The starting design is a 116-residue nanobody directed at the enamine deaminase RidA from Pseudomonadota. All structures and binding effects described here are computed rather than measured.

Target sequence: MTLQVFGTHPTVPLSAAVRAGDFIFLSGQVPFGPDGRLVGGDIETQTRQVLDNIRAALETAGAMLSDVVKATIWLTDPGDFARFNSVYGAYFDKAPPARSCVVSQLMVDACVEIEVIAYKPLPN

Starting nanobody: EVQLVESGGGQVETGGSLRLSCQASGSTFSKYDMAWFRQRPGKEREFVATITSVRGYTTYGSSVKGRFTISRDNAKSTVYLQMNSLKPEDTAVYYCYAFMYNSYSWGQGTQVTVSS

Predicted complex (target, then binder):
């Protein structure tokens, strides 16, 4: 089995995604906008950006949000939970993945970080 | 940041071939994973093929595997999609996609029409 790596970071030792067989593992995504800078704003704005970034990384590996089977969420403020869930639910509205959601400080100045694992068999 | 321009679309008969090209701007092309997607009439955009920046691994969607080939030329900052044995179901707008950590971009698309 050969690992395929996607979106290697130029200076930090990580890849945006790694495919191992039928599974795709994403690095935790933070709300960087298309210009590479953190978006500001409230938890709703940042959650949309994080989920859009996740979609973009899944797409390069040939997958989509409906292929996600596990999500891990770090929030900096437990008071954001309800508003976070409202946005999150719109992206995962039919068969939501298995989930952990906890409070933690992050390595960047953001309110939310999300890591996902997807299952996407592709033809050999 | 990266700009993508597709070309090579057009009209072709069933069983024919086309080669799409996508020219990227920027000296960092070799660091991008490159992909092709398509949007068929009335359908959502779907994955066609990807070629990674690391080791050049290729992956194909099930509907095109064996008929389409993705390749890249880093010296020309160009990714290609060779489409063989074309079918009417391949009629779509084809989009080039570039991805690296914290940066991704879509082209504007090129139309491919396969007549029966």

Residues are numbered sequentially along each chain, without an antibody numbering scheme. The nanobody sits across the target's N-terminal strand and a nearby helix. Its CDR2 follows the strand from target Gln4 to Phe6, while Asp33 of CDR1 hydrogen-bonds to the backbone of target Gly7. CDR3 spreads its aromatic side chains from the helix face around target Ala56 to the loop bearing His9. The framework takes part too, meeting target Glu59, Gly62 and the C-terminal tail.

Each round makes one change to the parent sequence, the best design up to that point, and is judged against it.

## Round 1: Tyr57Ser

Tyr57, in the nanobody's CDR2, lies against target Thr2 and Gln4. In silico, Tyr57Ser should raise affinity for the target, and it becomes the parent sequence. Serine gives up Thr2 but hydrogen-bonds to Gln4. Elsewhere, nanobody Phe47 reaches target Leu122, and Lys65 loses a bond to the tail. A small hydroxyl side chain probably suits this polar spot better than a bulky ring.

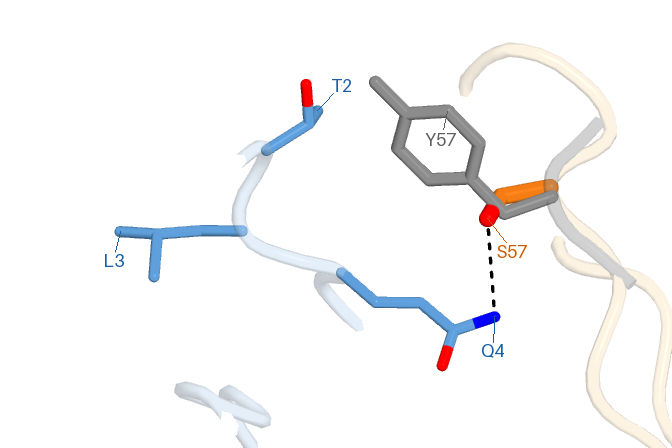
Tyr57Ser beside target Thr2, Leu3 and Gln4, with the old side chain gray, the new one orange and the target's residues blue. Each close-up shows one of several predicted models, with close polar atoms joined by dashes; the description keeps to bonds found in a majority of the models.

## Round 2: Phe99Leu

Phe99 of CDR3 sits among target Gly7, Ala16, Ala56, Ala57 and Thr60. With Phe99Leu, predicted binding seems far weaker than the parent's. The model cannot place this variant reliably, so there are no contacts to read. Leucine is still hydrophobic, which suggests that the ring's size and shape matter among these small residues.

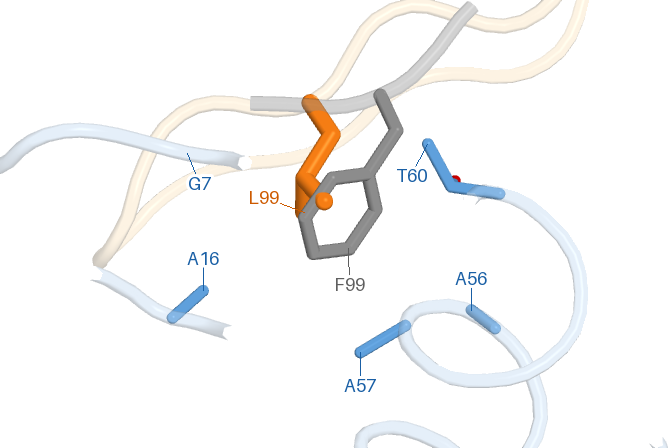
Phe99Leu with target Gly7, Ala16, Ala56, Ala57 and Thr60.

## Round 3: Thr59Phe

The nanobody's Thr59 hydrogen-bonds to target Gln4 and touches Leu122. The Thr59Phe variant looks like a much worse binder in the prediction. The ring contacts target Gln4, Phe6 and Leu122, but the hydrogen bond is gone, and nanobody Ser57, Phe47 and Lys65 each lose some packing. The added bulk probably unsettles its neighbours.

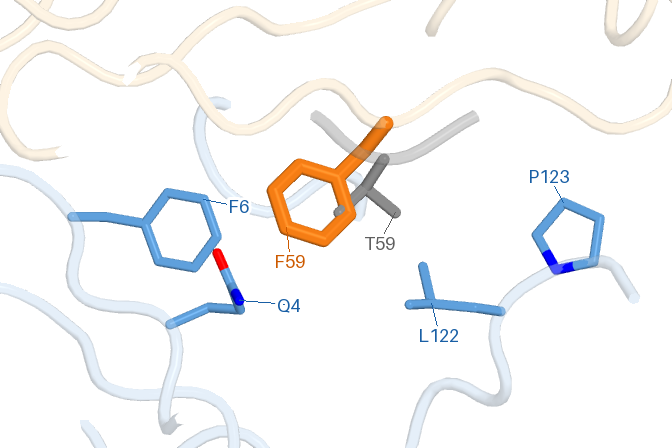
Thr59Phe with target Gln4, Phe6, Leu122 and Pro123.

## Round 4: Tyr101Asn

In the parent, Tyr101 of CDR3 spans target His9, Leu14, Ala16 and Phe32. In silico, Tyr101Asn should lower affinity. Asparagine keeps only His9, and nanobody Tyr104 loses its hydrogen bond to target Asn53. A short amide is probably unable to cover this broad, largely nonpolar patch.

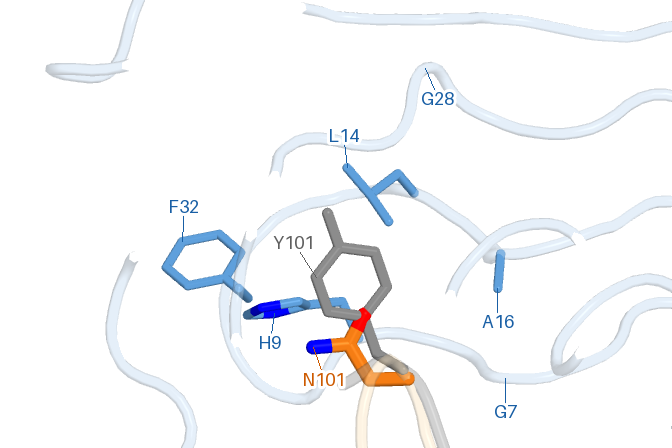
Tyr101Asn with target His9, Leu14, Ala16 and Phe32.

## Round 5: Asn102Gly

Asn102, next along CDR3, rests against target Phe32 and Gly36. The Asn102Gly variant seems, by computation, to bind more strongly, so the parent sequence now carries Tyr57Ser+Asn102Gly. Glycine only grazes target Gly33, Pro34 and Gly36, and the contacts do not explain the gain. Perhaps its backbone freedom lets the CDR3 turn settle more comfortably.

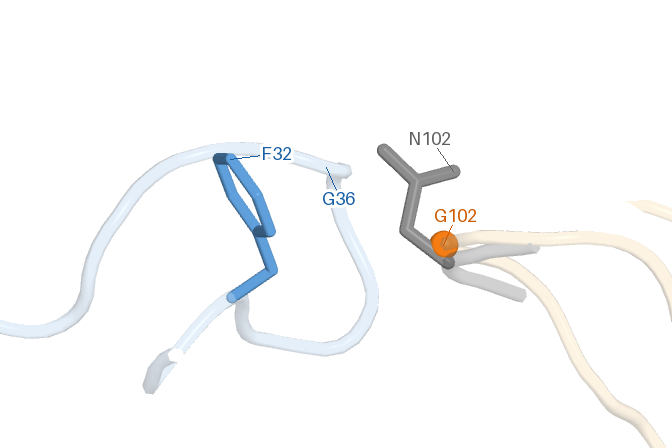
Asn102Gly with target Phe32 and Gly36.

## Round 6: Tyr104Thr

The nanobody's Tyr104 hydrogen-bonds to target Asn53 and lies against Ala56 on the helix. In the model, Tyr104Thr looks like a far worse binder. Threonine loses the bond and scarcely reaches Ala56, and a new salt bridge from nanobody Arg45 to target Glu59 does not compensate. The short, branched side chain probably leaves the helix face uncovered.

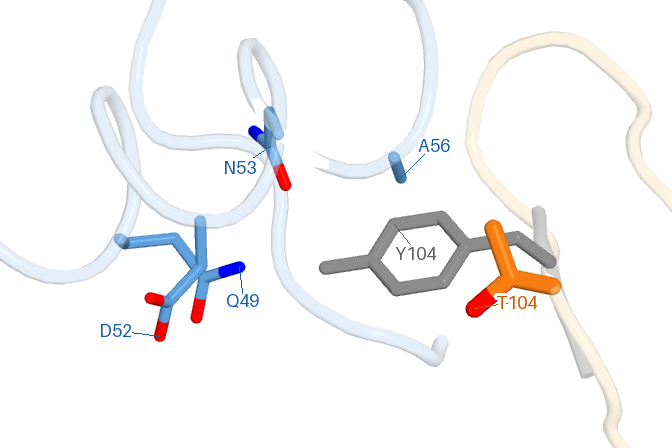
Tyr104Thr with target Asp52, Asn53 and Ala56.

## Round 7: Phe99Val

This change puts valine where the nanobody's Phe99 bridges target Gly7, Ala16 and the helix. In silico, Phe99Val should lower affinity sharply. No dependable binding arrangement emerges. Valine is shorter than leucine and would presumably leave much of the ring's space empty.

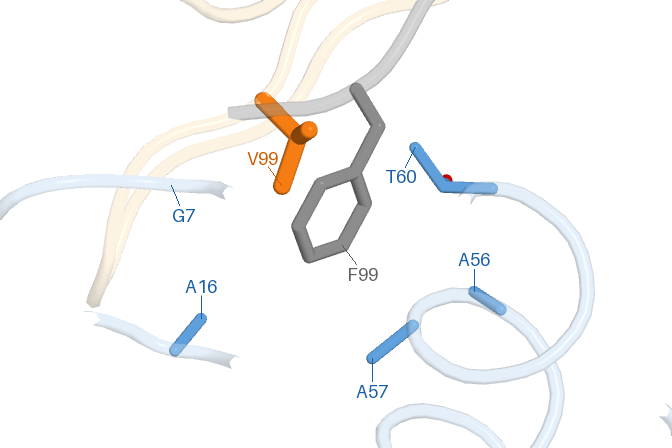
Phe99Val with target Gly7, Ala16, Ala56, Ala57 and Thr60.

## Round 8: Phe99Ile

Isoleucine now replaces the same CDR3 ring, which touches target Ala16, Ala56 and Ala57, among others. It seems from the prediction that Phe99Ile binds far less strongly than the parent. Its placement is again uncertain. A branched aliphatic group apparently cannot stand in for a flat ring, however hydrophobic it is.

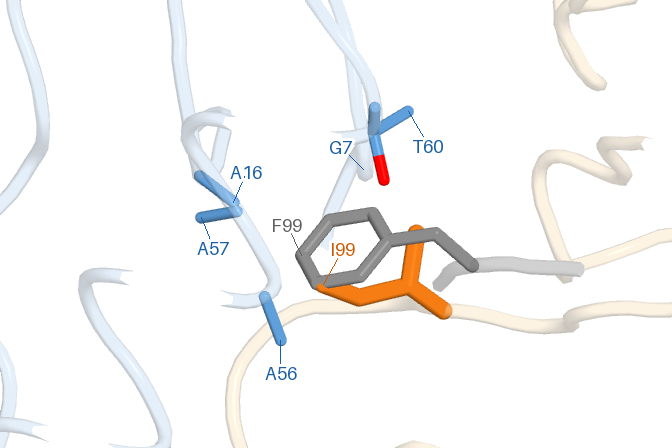
Phe99Ile with target Gly7, Ala16, Ala56, Ala57 and Thr60.

## Round 9: Phe99Gly

Phe99Gly removes the nanobody side chain lodged between the target's Gly7 and its helix. The variant looks like a much worse binder in silico. The model does not settle on a complex. Any flexibility gained probably counts for little beside the lost packing.

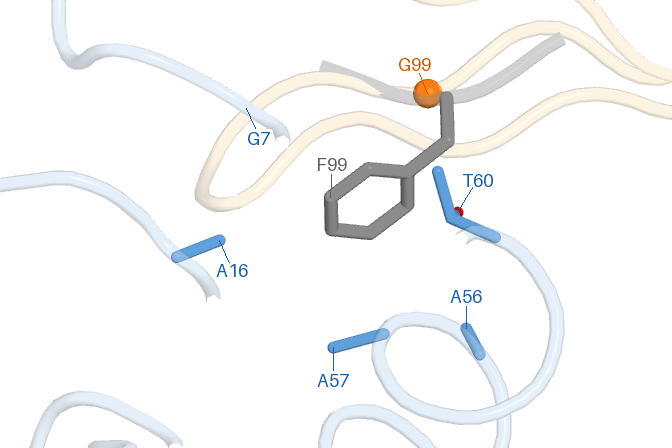
Phe99Gly with target Gly7, Ala16, Ala56, Ala57 and Thr60.

## Round 10: Ser57Arg

The parent's Ser57 hydrogen-bonds to target Gln4 through both backbone and side chain. In silico, Ser57Arg should lower affinity greatly. Arginine merely brushes target Thr2 and Gln4, while nanobody Thr52 loses Gln4 and Lys65 loses its bond to target Asn124. Taken with the original tyrosine, this suggests that large side chains hinder a close approach to the strand.

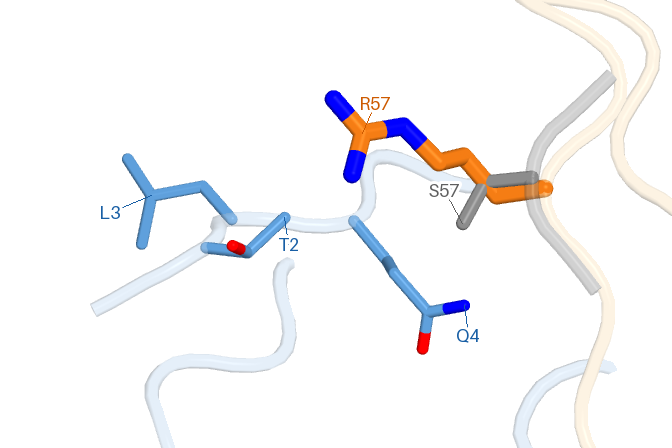
Ser57Arg with target Thr2, Leu3 and Gln4.

## Round 11: Phe99Arg

Here arginine takes over from nanobody Phe99 in the hollow between target Gly7, Ala16 and the helix. Modelled binding seems far weaker for Phe99Arg. Arginine touches target Ala56 and Ala57 and bonds to the backbone of Asn53, but abandons Gly7, Ala16 and Thr60. Other contacts shift, with gains along CDR3 and losses at the target's Gln4 and tail. A flexible, charged chain is probably a poor filling for this nonpolar site.

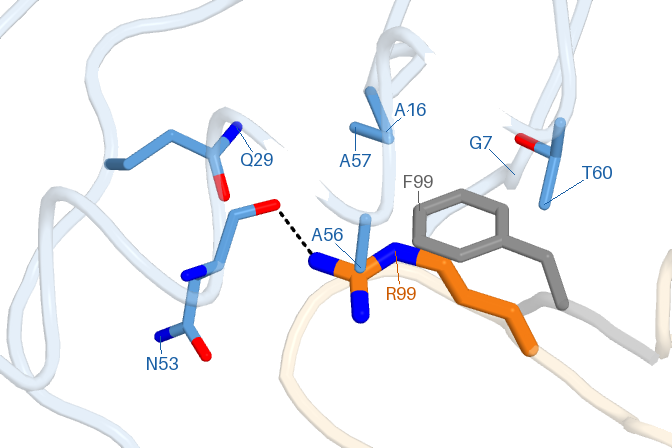
Phe99Arg with target Gly7, Ala16, Asn53, Ala56, Ala57 and Thr60.

## Round 12: Tyr101Ile

Isoleucine replaces the CDR3 tyrosine that covers target His9, Leu14, Ala16 and Phe32. Tyr101Ile looks like a worse binder in the computed complex. It keeps His9 and Ala16 and adds Gly7, but misses Leu14 and Phe32, and nanobody Val54 leaves target Val5. Asparagine also misses Leu14 and Phe32, so the ring's reach seems to matter.

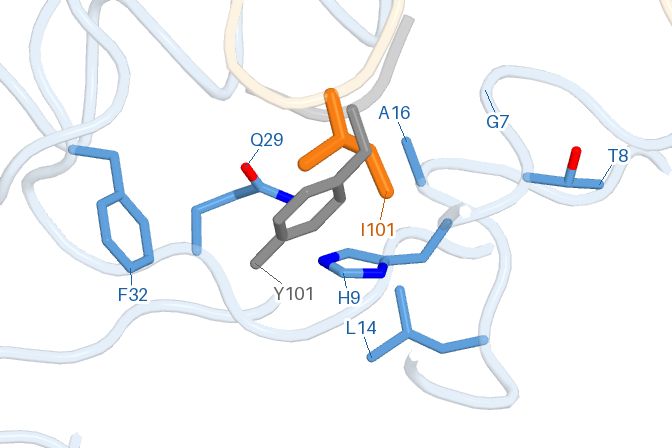
Tyr101Ile with target Gly7, His9, Leu14, Ala16 and Phe32.

## Round 13: Tyr104Leu

Leucine takes the place of nanobody Tyr104, the partner of target Asn53 and Ala56. In silico, Tyr104Leu should lower affinity by a wide margin. The bond to Asn53 disappears and contact with Ala56 becomes marginal. The Arg45 salt bridge to target Glu59 recurs, while nanobody Thr52, Thr59 and Tyr97 each lose a contact. Hydrophobic bulk alone does not appear to replace the ring.

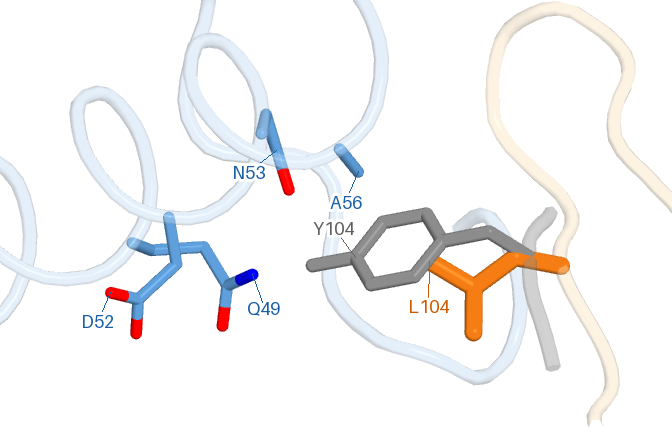
Tyr104Leu with target Asp52, Asn53 and Ala56.

## Round 14: Tyr97Asn

Tyr97 of CDR3 hydrogen-bonds to the backbone of target Ala56 and lies along Ala56, Glu59 and Thr60. The prediction suggests that Tyr97Asn binds less strongly than the parent. Asparagine makes no lasting contact with the target, and the surrounding interface trades some contacts for others. It is probably too short to reach the helix.

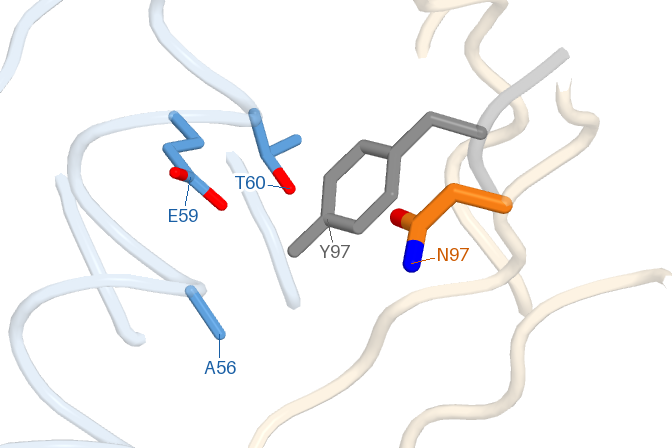
Tyr97Asn with target Ala56, Glu59 and Thr60.

## Round 15: Tyr104Glu

This change puts an acid where nanobody Tyr104 meets target Asn53 and Ala56. Tyr104Glu looks like a far worse binder in the model. Both contacts go, and the carboxylate sits near target Glu59, which nanobody Tyr97 no longer touches. Repulsion between like charges probably adds to the cost of losing the ring.

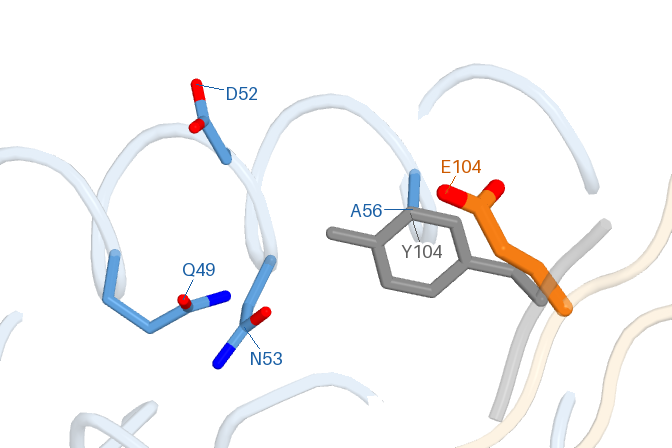
Tyr104Glu with target Asp52, Asn53 and Ala56.

## Round 16: Tyr97Gln

Glutamine replaces nanobody Tyr97, which runs along target Ala56, Glu59 and Thr60. In silico, Tyr97Gln should lower affinity steeply. It only skims Ala56 and Thr60 and makes no bond to the helix backbone, although nanobody Tyr101 gains bonds to target Gly7 and Gly28. Neither amide seems to reproduce tyrosine's reach and surface. The contacts leave it unclear why glutamine fares worse than asparagine.

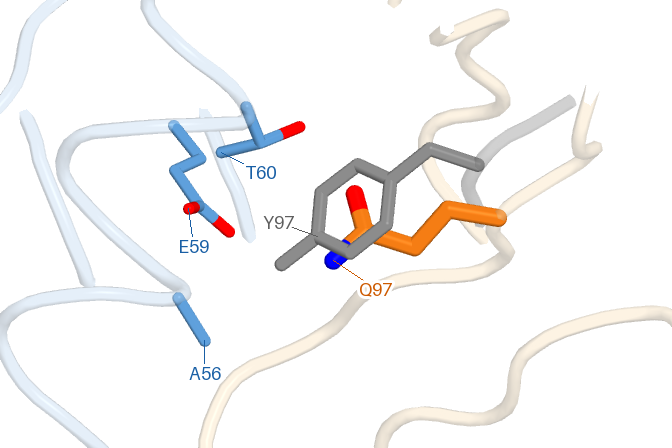
Tyr97Gln with target Ala56, Glu59 and Thr60.

## Round 17: Tyr104Val

Valine is substituted for the nanobody's Tyr104, against target Asn53 and Ala56. Computed binding seems weaker for Tyr104Val than for the parent. Valine hardly meets Ala56 and cannot bond to Asn53, while the Arg45 salt bridge to target Glu59 appears again. Poor coverage of the helix is the likely cause, though it does not explain why the loss is milder than with threonine or leucine.

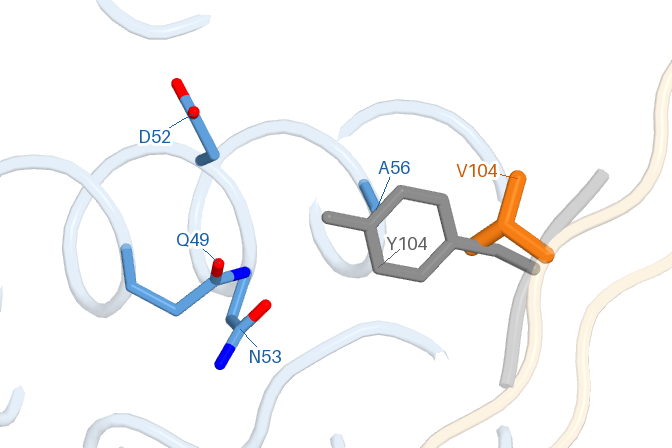
Tyr104Val with target Asp52, Asn53 and Ala56.

## Round 18: Thr52His

Thr52 of CDR2 is tucked against target Gln4 and Phe6. The Thr52His variant looks like a much worse binder in the prediction. No trustworthy model of the complex results, so the cause is uncertain. An imidazole may simply be too large for a position so close to the strand.

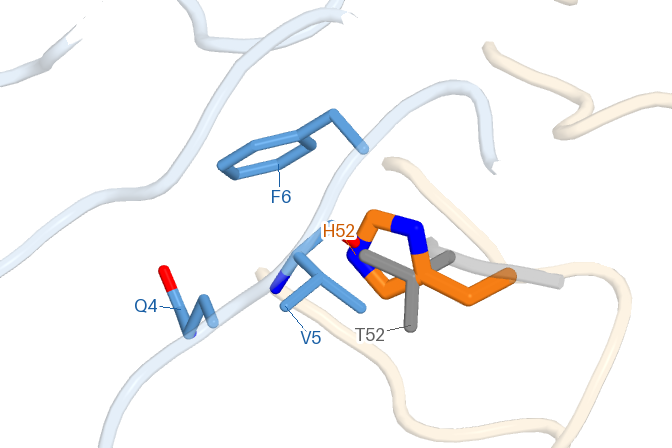
Thr52His with target Gln4, Val5 and Phe6.

## Round 19: Tyr104His

Histidine replaces nanobody Tyr104, which bonds to target Asn53 and covers Ala56. In silico, Tyr104His should leave affinity about the same, and the parent is kept. Histidine maintains the packing against Ala56 without the bond to Asn53. Since every non-aromatic replacement loses that packing and fares worse, a flat ring on the helix probably matters more than the hydrogen bond.

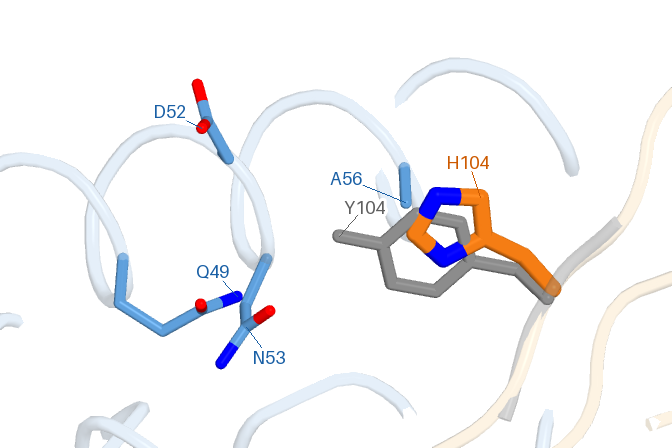
Tyr104His with target Asp52, Asn53 and Ala56.

## The best design and what the target wants

The best design is Tyr57Ser+Asn102Gly. It is predicted to bind far better than the starting nanobody, and its interface is modelled with confidence.

Final nanobody: EVQLVESGGGQVETGGSLRLSCQASGSTFSKYDMAWFRQRPGKEREFVATITSVRGSTTYGSSVKGRFTISRDNAKSTVYLQMNSLKPEDTAVYYCYAFMYGSYSWGQGTQVTVSS

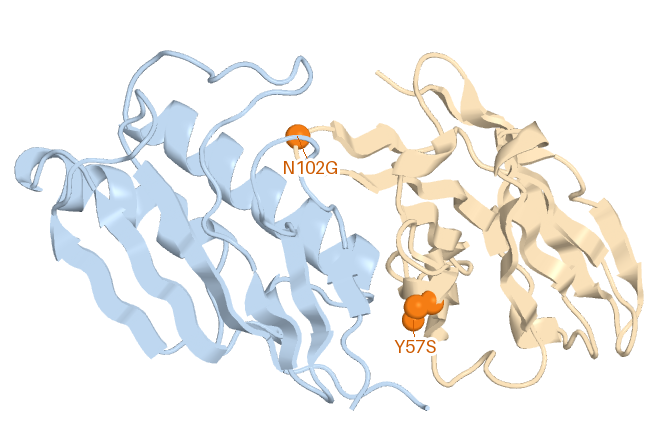
The whole final complex, with the target pale blue, the nanobody pale orange and the side chains that differ from the start as orange spheres.

The predictions favor an aromatic CDR3 with a flexible turn. Nanobody Phe99 appears to be the anchor, filling the space between target Gly7, Ala16 and the helix, and every replacement tried is heavily penalized. Tyr97 supplies a ring and a hydroxyl that reaches the helix backbone, while Tyr101 stretches to target Leu14 and Phe32. Position 104 needs a ring against target Ala56, with tyrosine and histidine serving about equally. At 102, glycine is preferred to asparagine.

Along the target's N-terminal strand, the predictions favor small hydroxyl side chains in CDR2: Thr52, Ser57 and Thr59, the last two hydrogen-bonding to target Gln4. Nanobody Asp33, Thr50, Val54 and the framework contacts complete the interface, but their preferences are untested.

The changes to avoid, on these predictions, are added bulk in CDR2 beside target Gln4, non-aromatic replacements for the CDR3 rings, and negative charge near target Glu59. New polar contacts elsewhere, such as the salt bridge from nanobody Arg45, do not make up for a lost ring in any variant modelled here.